Editing a minibinder against PBS lyase

The target was PBS lyase from Nitrospirota, and the sequence used may represent just one domain of the protein.

Target sequence: MSRYDGDSILRCPFCDSPIEEPKEIMGRFGNTFNGGGCICGAAYVYDRSGHNMGDAYVDVLSLACDGDLDKAWSMTPDEDYEILELTYNTRSHKFGREAVSRGRPSPGFVFVRLKINKDD

Starting binder sequence: NKRIELLEEFIEKIRRAARFYARYIRISLERGEIDSAKSLIRRFEKVVPYEIEEFIEKLEELN

A model of the two together, with the target as the first chain:
């Protein structure tokens, strides 16, 4: 069953390329999450429940660092990466506005892209 | 002293991990997402024993 069998295709907020359906990934300590990667190098994690978005932030940063937790722990927000949380409408299959502070849970994606410069 | 250097590296790694998890725990609490905050605390609890084991192994390699 394809998530994209209609008019809507989810696209990366950083590069506008189509993204694939999140797949189950196992973390270092046995936790599982649903995520993927974009051709631009961004990583994303999907939380269907909306109750575990804090876990999604941790998982997406781990994924962006290829599971290198020491690297993830050492990074500074806005200096070393850009991160974006978007709500997801399960009926329309579209992203909503960036959700920074919410009163109730909603399915959502967290996208992260590590900042790249010439010295990298 | 190499053993003391290993201890300092271990402590600094724990400090970085604590700061990292605390950042997202704080965000969860600010948003009223208590279950997410609890989950993140439990994830940090798993980091400490893992890093302790890594530290002990490195100390044993110096012997």
């Amino acid at each position: 069953m394809s998530r994209y069998d209609g008019d809507s295709i989810l696209r990366c907020p950083f590069c506008d390329s189509p993204i694939e359906e999140p797949k189950e990934i196992m973390g270092r300590f046995g936790n599982t999450f649903n995520g993927g990667g974009c051709i631009c190098g961004a990583a994303y994690v999907y939380d269907r429940s909306g109750h575990n978005m804090g876990d999604a932030y941790v998982d997406v940063l781990s994924l962006a660092c290829d599971g290198d937790l020491d690297k993830a722990w050492s990074m500074t927000p806005d200096e070393d990466y850009e991160i974006l949380e978007l709500t997801y409408n399960t009926r329309s299959h579209k992203f909503g506005r960036e959700a920074v502070s919410r009163g109730r849970p909603s399915p959502g994606f967290v996208f992260v892209r590590l900042k790249i410069n010439k010295d990298d | 002293n190499k053993r003391i250097e290993l201890l300092e590296e271990f402590i600094e790694k724990i400090r970085r991990a604590a700061r990292f998890y605390a950042r997202y725990i704080r965000i969860s609490l600010e948003r009223g997402e208590i279950d997410s905050a609890k989950s993140l605390i439990r994830r940090f609890e798993k980091v400490v024993p893992y890093e302790i084991e890594e530290f002990i192994e490195k100390l044993e390699e110096l012997n």

All structures and binding effects described here were predicted by computation, and none were measured.

The first candidate carried A17Y. Engineered into the template (the best design so far, here the starting binder), this edit was predicted to loosen binding greatly. A17, in the binder's first helix, had rested against the target's W73. With tyrosine there, the complex could not be modelled with confidence, so no new contacts could be read. A plausible inference is that alanine's methyl group let the helix lie close to the tryptophan, where a large ring had no room. The edit was dropped.

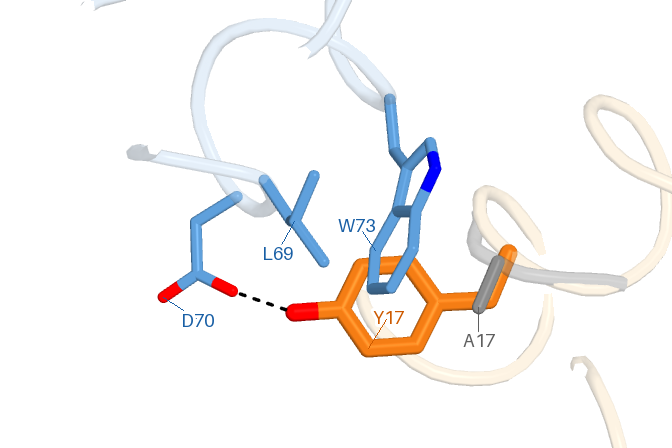
A17Y is shown near target residues L69, D70 and W73, with the old side chain in gray, the new one in orange and the target's residues in blue. Only one of the repeated predictions is pictured each time, with dashes for its possible hydrogen bonds; only those that persist from model to model count as bonds in the text.

The S39R candidate was expected to bind about as avidly as the template. S39, in the binder's second helix, had formed a hydrogen bond with the target's D55. Arginine made a salt bridge to that aspartate and also hydrogen-bonded to the target's N52. However, the binder's R43 lost its own salt bridge to D55, and its L40 lost contact with the same residue. The new interactions may simply have replaced old ones, and the template kept its serine.

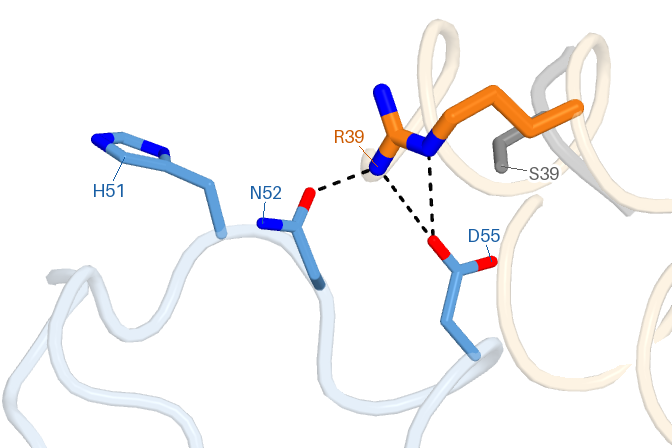
S39R is shown with target residues H51, N52 and D55.

With K46E, predicted binding stayed roughly put. The lysine, in the binder's second helix, had leaned against the target's F29. Glutamate made no lasting contact with the target, and the binder was modelled in a different pose. Since reversing the charge mattered so little, the lysine's contact was probably not an important anchor. The edit was not kept.

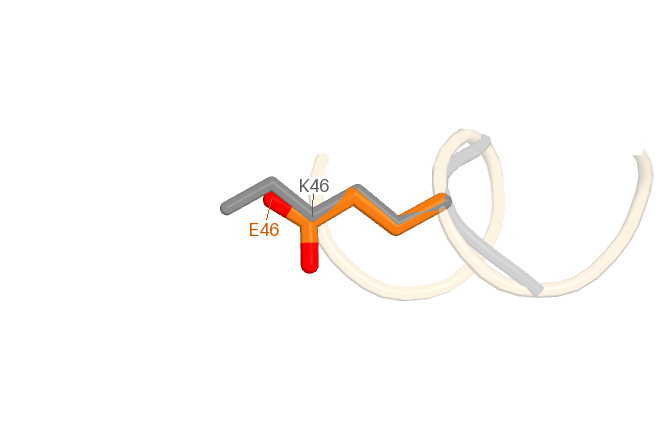
K46E is shown with the old binder laid onto the new pose and no target residue near enough to draw.

For Y50I, computed binding to the target was essentially steady. Tyrosine at this position in the binder's second helix had touched the target's F29, and isoleucine did likewise. The contact apparently needed neither an aromatic ring nor a hydroxyl group. The template remained as it was.

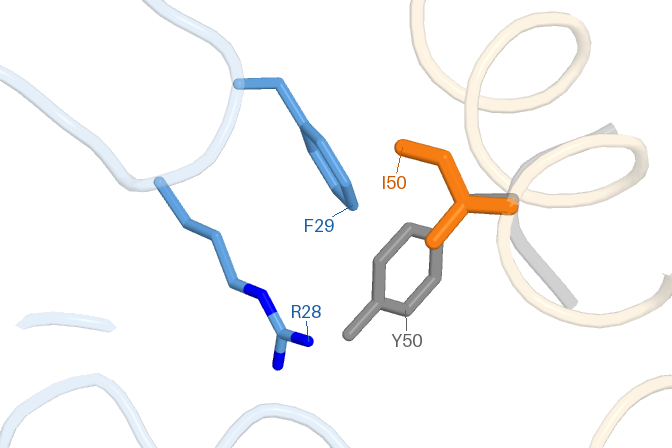
Y50I is shown beside target residues R28 and F29.

Relative to the template, F20W/R43N greatly weakened the predicted association. F20, in the binder's first helix, had nestled among the target's V58, L61, A72 and W73. Tryptophan kept these partners and added a hydrogen bond to the backbone of A72. On the binder's second helix, R43 had formed salt bridges with the target's D55 and D59 and lain against V58, whereas the shorter, neutral asparagine only grazed D55. Losing the charge pairing could explain the result, but so could strain from the larger ring, and this candidate could not separate the two. Both edits were discarded.

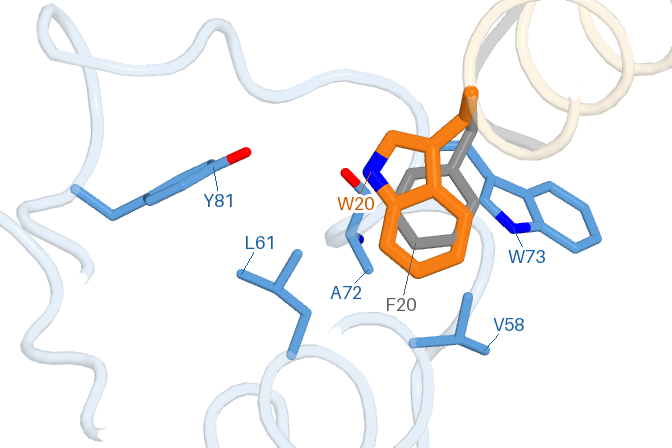
The F20W edit is shown among target residues V58, L61, A72, W73 and Y81.

Introduced into the template, F20Q was predicted to loosen binding. Glutamine hydrogen-bonded to the backbone of the target's A72 and still touched W73, but it gave up phenylalanine's contacts with V58 and L61. Nearby, the binder's Y21 came away from W73 and its Y24 from V58. A polar amide was probably a poor substitute for a ring in this hydrophobic patch, even with a hydrogen bond to offer. F20 stayed.

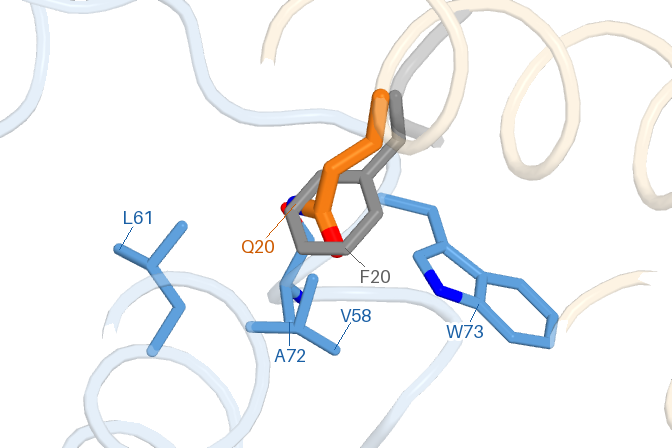
F20Q is shown with target residues V58, L61, A72 and W73.

The Y21R/Y24N candidate was expected to bind far less avidly than the template. Both tyrosines belonged to the binder's first helix. Y21 had lain against the target's W73, while the arginine replacing it merely brushed V58. Y24 had covered the target's Y57, V58 and L61 and hydrogen-bonded to Y81, and asparagine retained only the V58 contact. The binder's F20 also lost touch with A72. Stripping aromatic surface from the hydrophobic patch was the likely cause, although the share of each edit was unknown. Neither was carried forward.

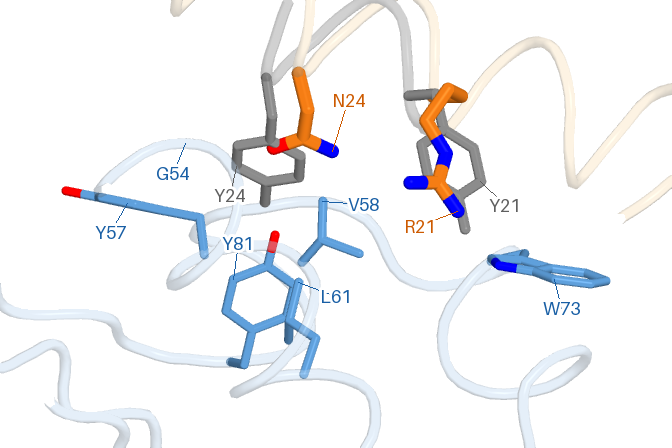
Y21R and Y24N are shown with target residues G54, Y57, V58, L61, W73 and Y81.

With I27M, predicted binding went up. Isoleucine, late in the binder's first helix, had made no consistent contact with the target, but methionine reached the ring of the target's Y57. The binder's E33 also settled against the target's M53 and hydrogen-bonded to its backbone. Methionine is longer and more flexible than the branched isoleucine, which probably let it extend the hydrophobic contact area beside the binder's Y24. This candidate became the template.

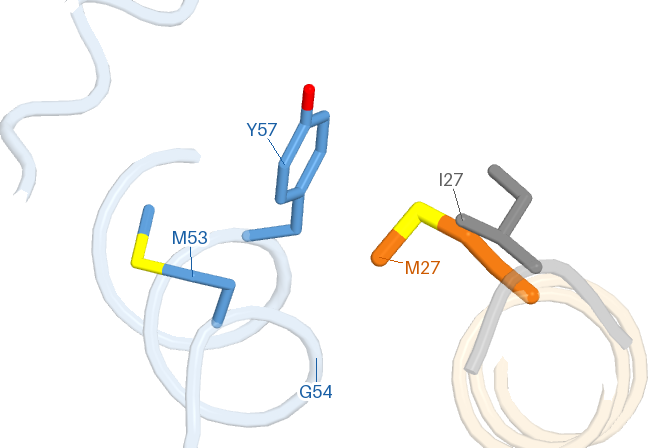
I27M is shown near target residues M53, G54 and Y57.

For S36D/V47A, computed binding was higher than for the template. Both positions lay in the binder's second helix. In the template, S36 had hydrogen-bonded to the backbone and side chain of the target's D55. Aspartate fitted against N52 and G54 and hydrogen-bonded to the backbone of M53, G54 and D55, although this put its negative charge close to that of D55. These backbone groups lie at the start of a target helix, where exposed amide NH groups commonly welcome a short hydrogen-bond acceptor. At position 47, valine had touched the target's F29 and W73, and alanine kept only W73.

The surroundings shifted too. The binder's Y21 gained contact with V58 and its E51 with W73, while its E33 left M53 and G54 for a hydrogen bond with the target's H51. Capping of the target helix, a closer fit allowed by alanine, or both might have helped, since neither edit was tested alone. Both joined M27 in the template.

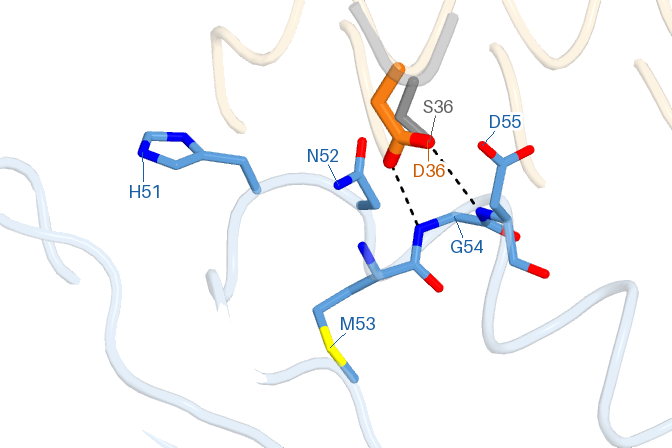
The S36D edit is shown with target residues H51, N52, M53, G54 and D55.

Relative to this template, K46I did little to alter the predicted association. The binder's K46 no longer had a regular partner on the target, and isoleucine restored a contact with F29. Together with K46E, this suggested that touching F29 from this position was worth little. The lysine was retained.

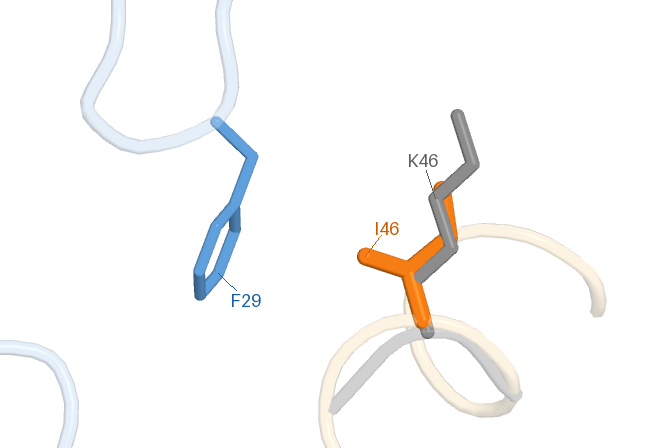
K46I is shown next to target residue F29.

Built into the template, E61A was predicted to leave binding much as it was. This position lay near the end of the binder's second helix, and neither glutamate nor alanine engaged the target. The binder's D36 picked up a contact with the target's H51, to no evident benefit. The result was consistent with a position outside the interface, and the edit was not adopted.

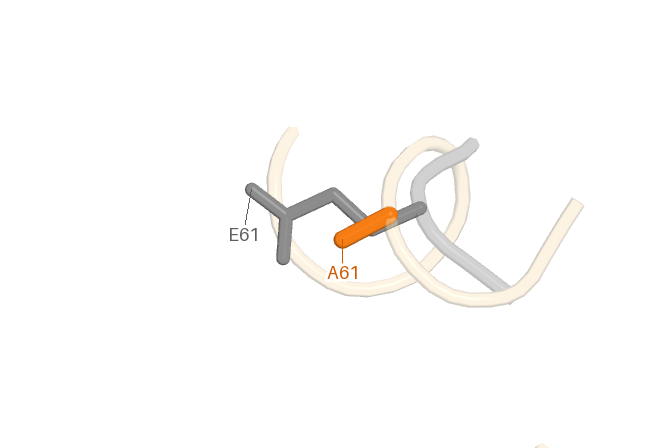
E61A is shown with no target residue close enough to draw.

The A17W candidate was expected to bind much less avidly than the template. Like the alanine before it, tryptophan touched the target's W73, but the binder's K13 and E51 both lost their contacts with that residue. As with A17Y, the likely problem was bulk: a large ring at position 17 may have held neighboring binder residues away from W73. Alanine stayed.

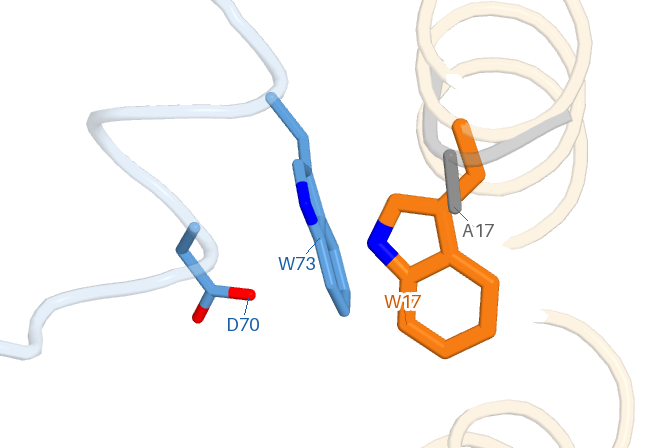
A17W is shown beside target residues D70 and W73.

With D36N, predicted binding hardly moved. Asparagine preserved the hydrogen bonds to the backbone of the target's M53, G54 and D55, along with the contact with N52. It no longer nestled against G54, but it replaced the like-charge encounter with D55 by a hydrogen bond. Relief from repulsion may have been offset by a neutral side chain's weaker attraction to the start of the helix. In any case, a negative charge did not appear essential here. The template kept D36.

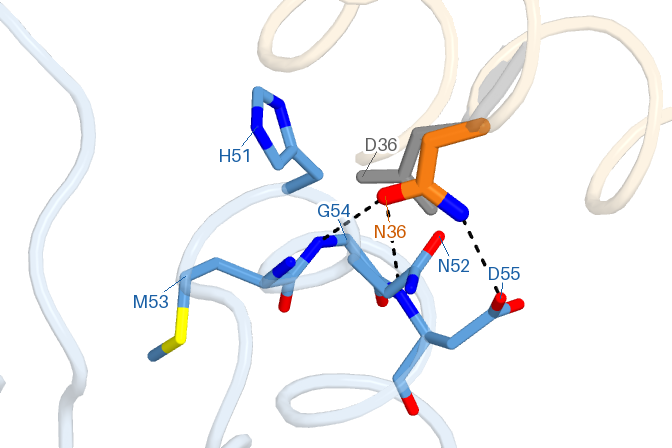
D36N is shown with target residues H51, N52, M53, G54 and D55.

For F20I, computed binding was far lower. Isoleucine touched only the target's W73, giving up V58, L61 and A72. The binder's R16 lost its hydrogen bond to S74, and its Y24 lost both the contact with L61 and the hydrogen bond to Y81, while D36 gained a contact with H51. Hydrophobic character alone was evidently insufficient. Taken with F20Q, this suggested that phenylalanine's reach and flat shape filled the site and helped seat its neighbors. The edit was rejected.

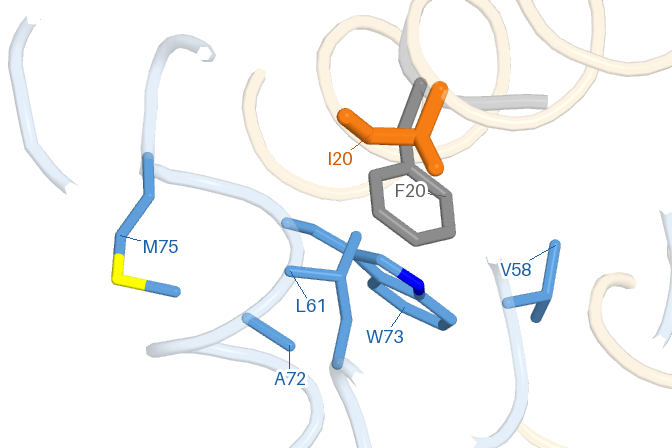
F20I is shown among target residues V58, L61, A72, W73 and M75.

Relative to the template, R31Y sharply weakened the predicted association. R31, at the end of the binder's first helix, had formed a salt bridge with E85 on a target strand. Tyrosine instead lay against the target's G30 and hydrogen-bonded to its backbone. On the binder's second helix, L40 lost contact with D55 and R43 with V58. The salt bridge may have helped hold the whole binder in position, a job that the neutral ring could not take over. R31 was kept.

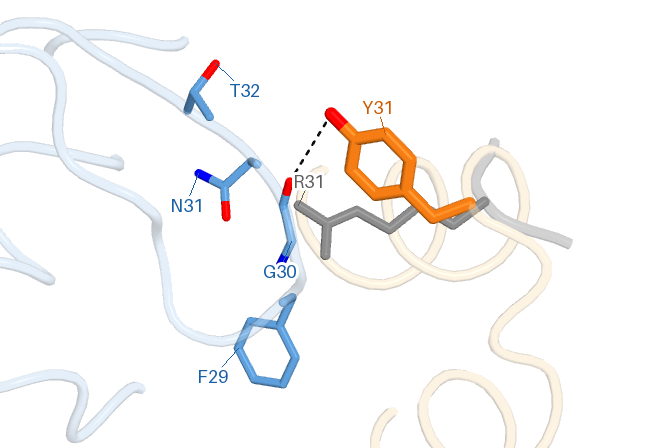
R31Y is shown with target residues F29, G30, N31 and T32, the old binder being laid onto the new pose.

Placed in the template, L40F was predicted to loosen binding severely. Leucine, in the binder's second helix, had fitted against the target's G54, D55 and V58. Phenylalanine kept G54 and V58 but traded D55 for Y57. The binder's Y21 gained a hydrogen bond to W73 and its S39 a contact with G54, yet F20 and Y24 both lost V58, and M27 lost Y57. The larger ring seemed to crowd the first helix off surface that it had already covered well. The edit was dropped.

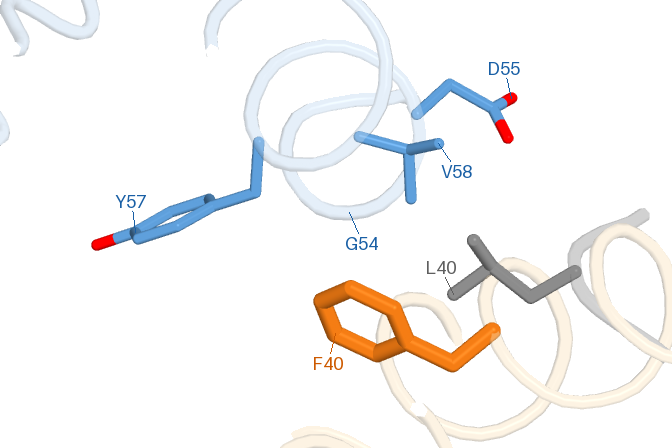
L40F is shown against target residues G54, D55, Y57 and V58.

The A18R/S39R candidate was expected to bind much as the template did. Position 18, in the binder's first helix, stayed clear of the target as either alanine or arginine. R39 again replaced serine's hydrogen bond to the target's D55 with a salt bridge and added a hydrogen bond to N52. As with S39R alone, the extra polar contact brought no clear predicted gain, perhaps because such bonds compete with water. Neither edit was kept.

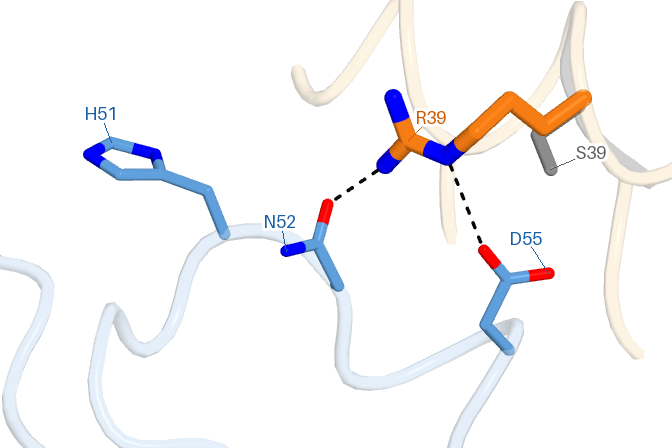
The S39R edit is shown with target residues H51, N52 and D55.

The best design overall was therefore I27M/S36D/V47A. It was predicted to bind far better than the starting binder, and its interface was modelled with confidence.

Final binder sequence: NKRIELLEEFIEKIRRAARFYARYIRMSLERGEIDDAKSLIRRFEKAVPYEIEEFIEKLEELN

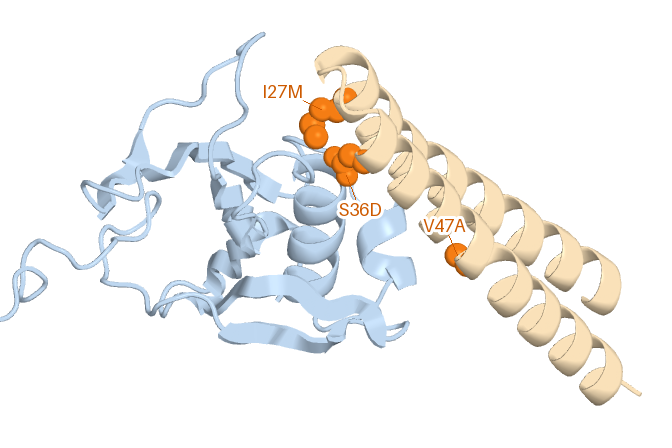
The whole final complex is shown with the target in pale blue, the binder in pale orange and the side chains that differ from the start as orange spheres.

For this target, the predictions favored a closely fitted hydrophobic core over the target's Y57, V58, L61, A72 and W73. On the binder, that meant phenylalanine at 20, a small alanine at 17, leucine at 40 and a flexible methionine at 27 to reach Y57. They also favored keeping the tyrosines at 21 and 24, which were tested only together. Around this core, the preferred design had R31 paired with the target's E85 and R43 paired with D55 and D59, although R43 was never changed alone. Aspartate or asparagine at 36 served about equally against the backbone of the target's M53 to D55, with alanine at 47 beside W73, and the gain belonged to positions 36 and 47 jointly.

The predictions disfavored large rings at binder positions 17 and 40, glutamine or isoleucine at 20, and tyrosine in place of the charge at 31. The edits tried at 18, 39, 46, 50 and 61 made little difference. In these models, a new contact was no guarantee of improvement, and the favored designs were those that extended the interface while leaving its core in place.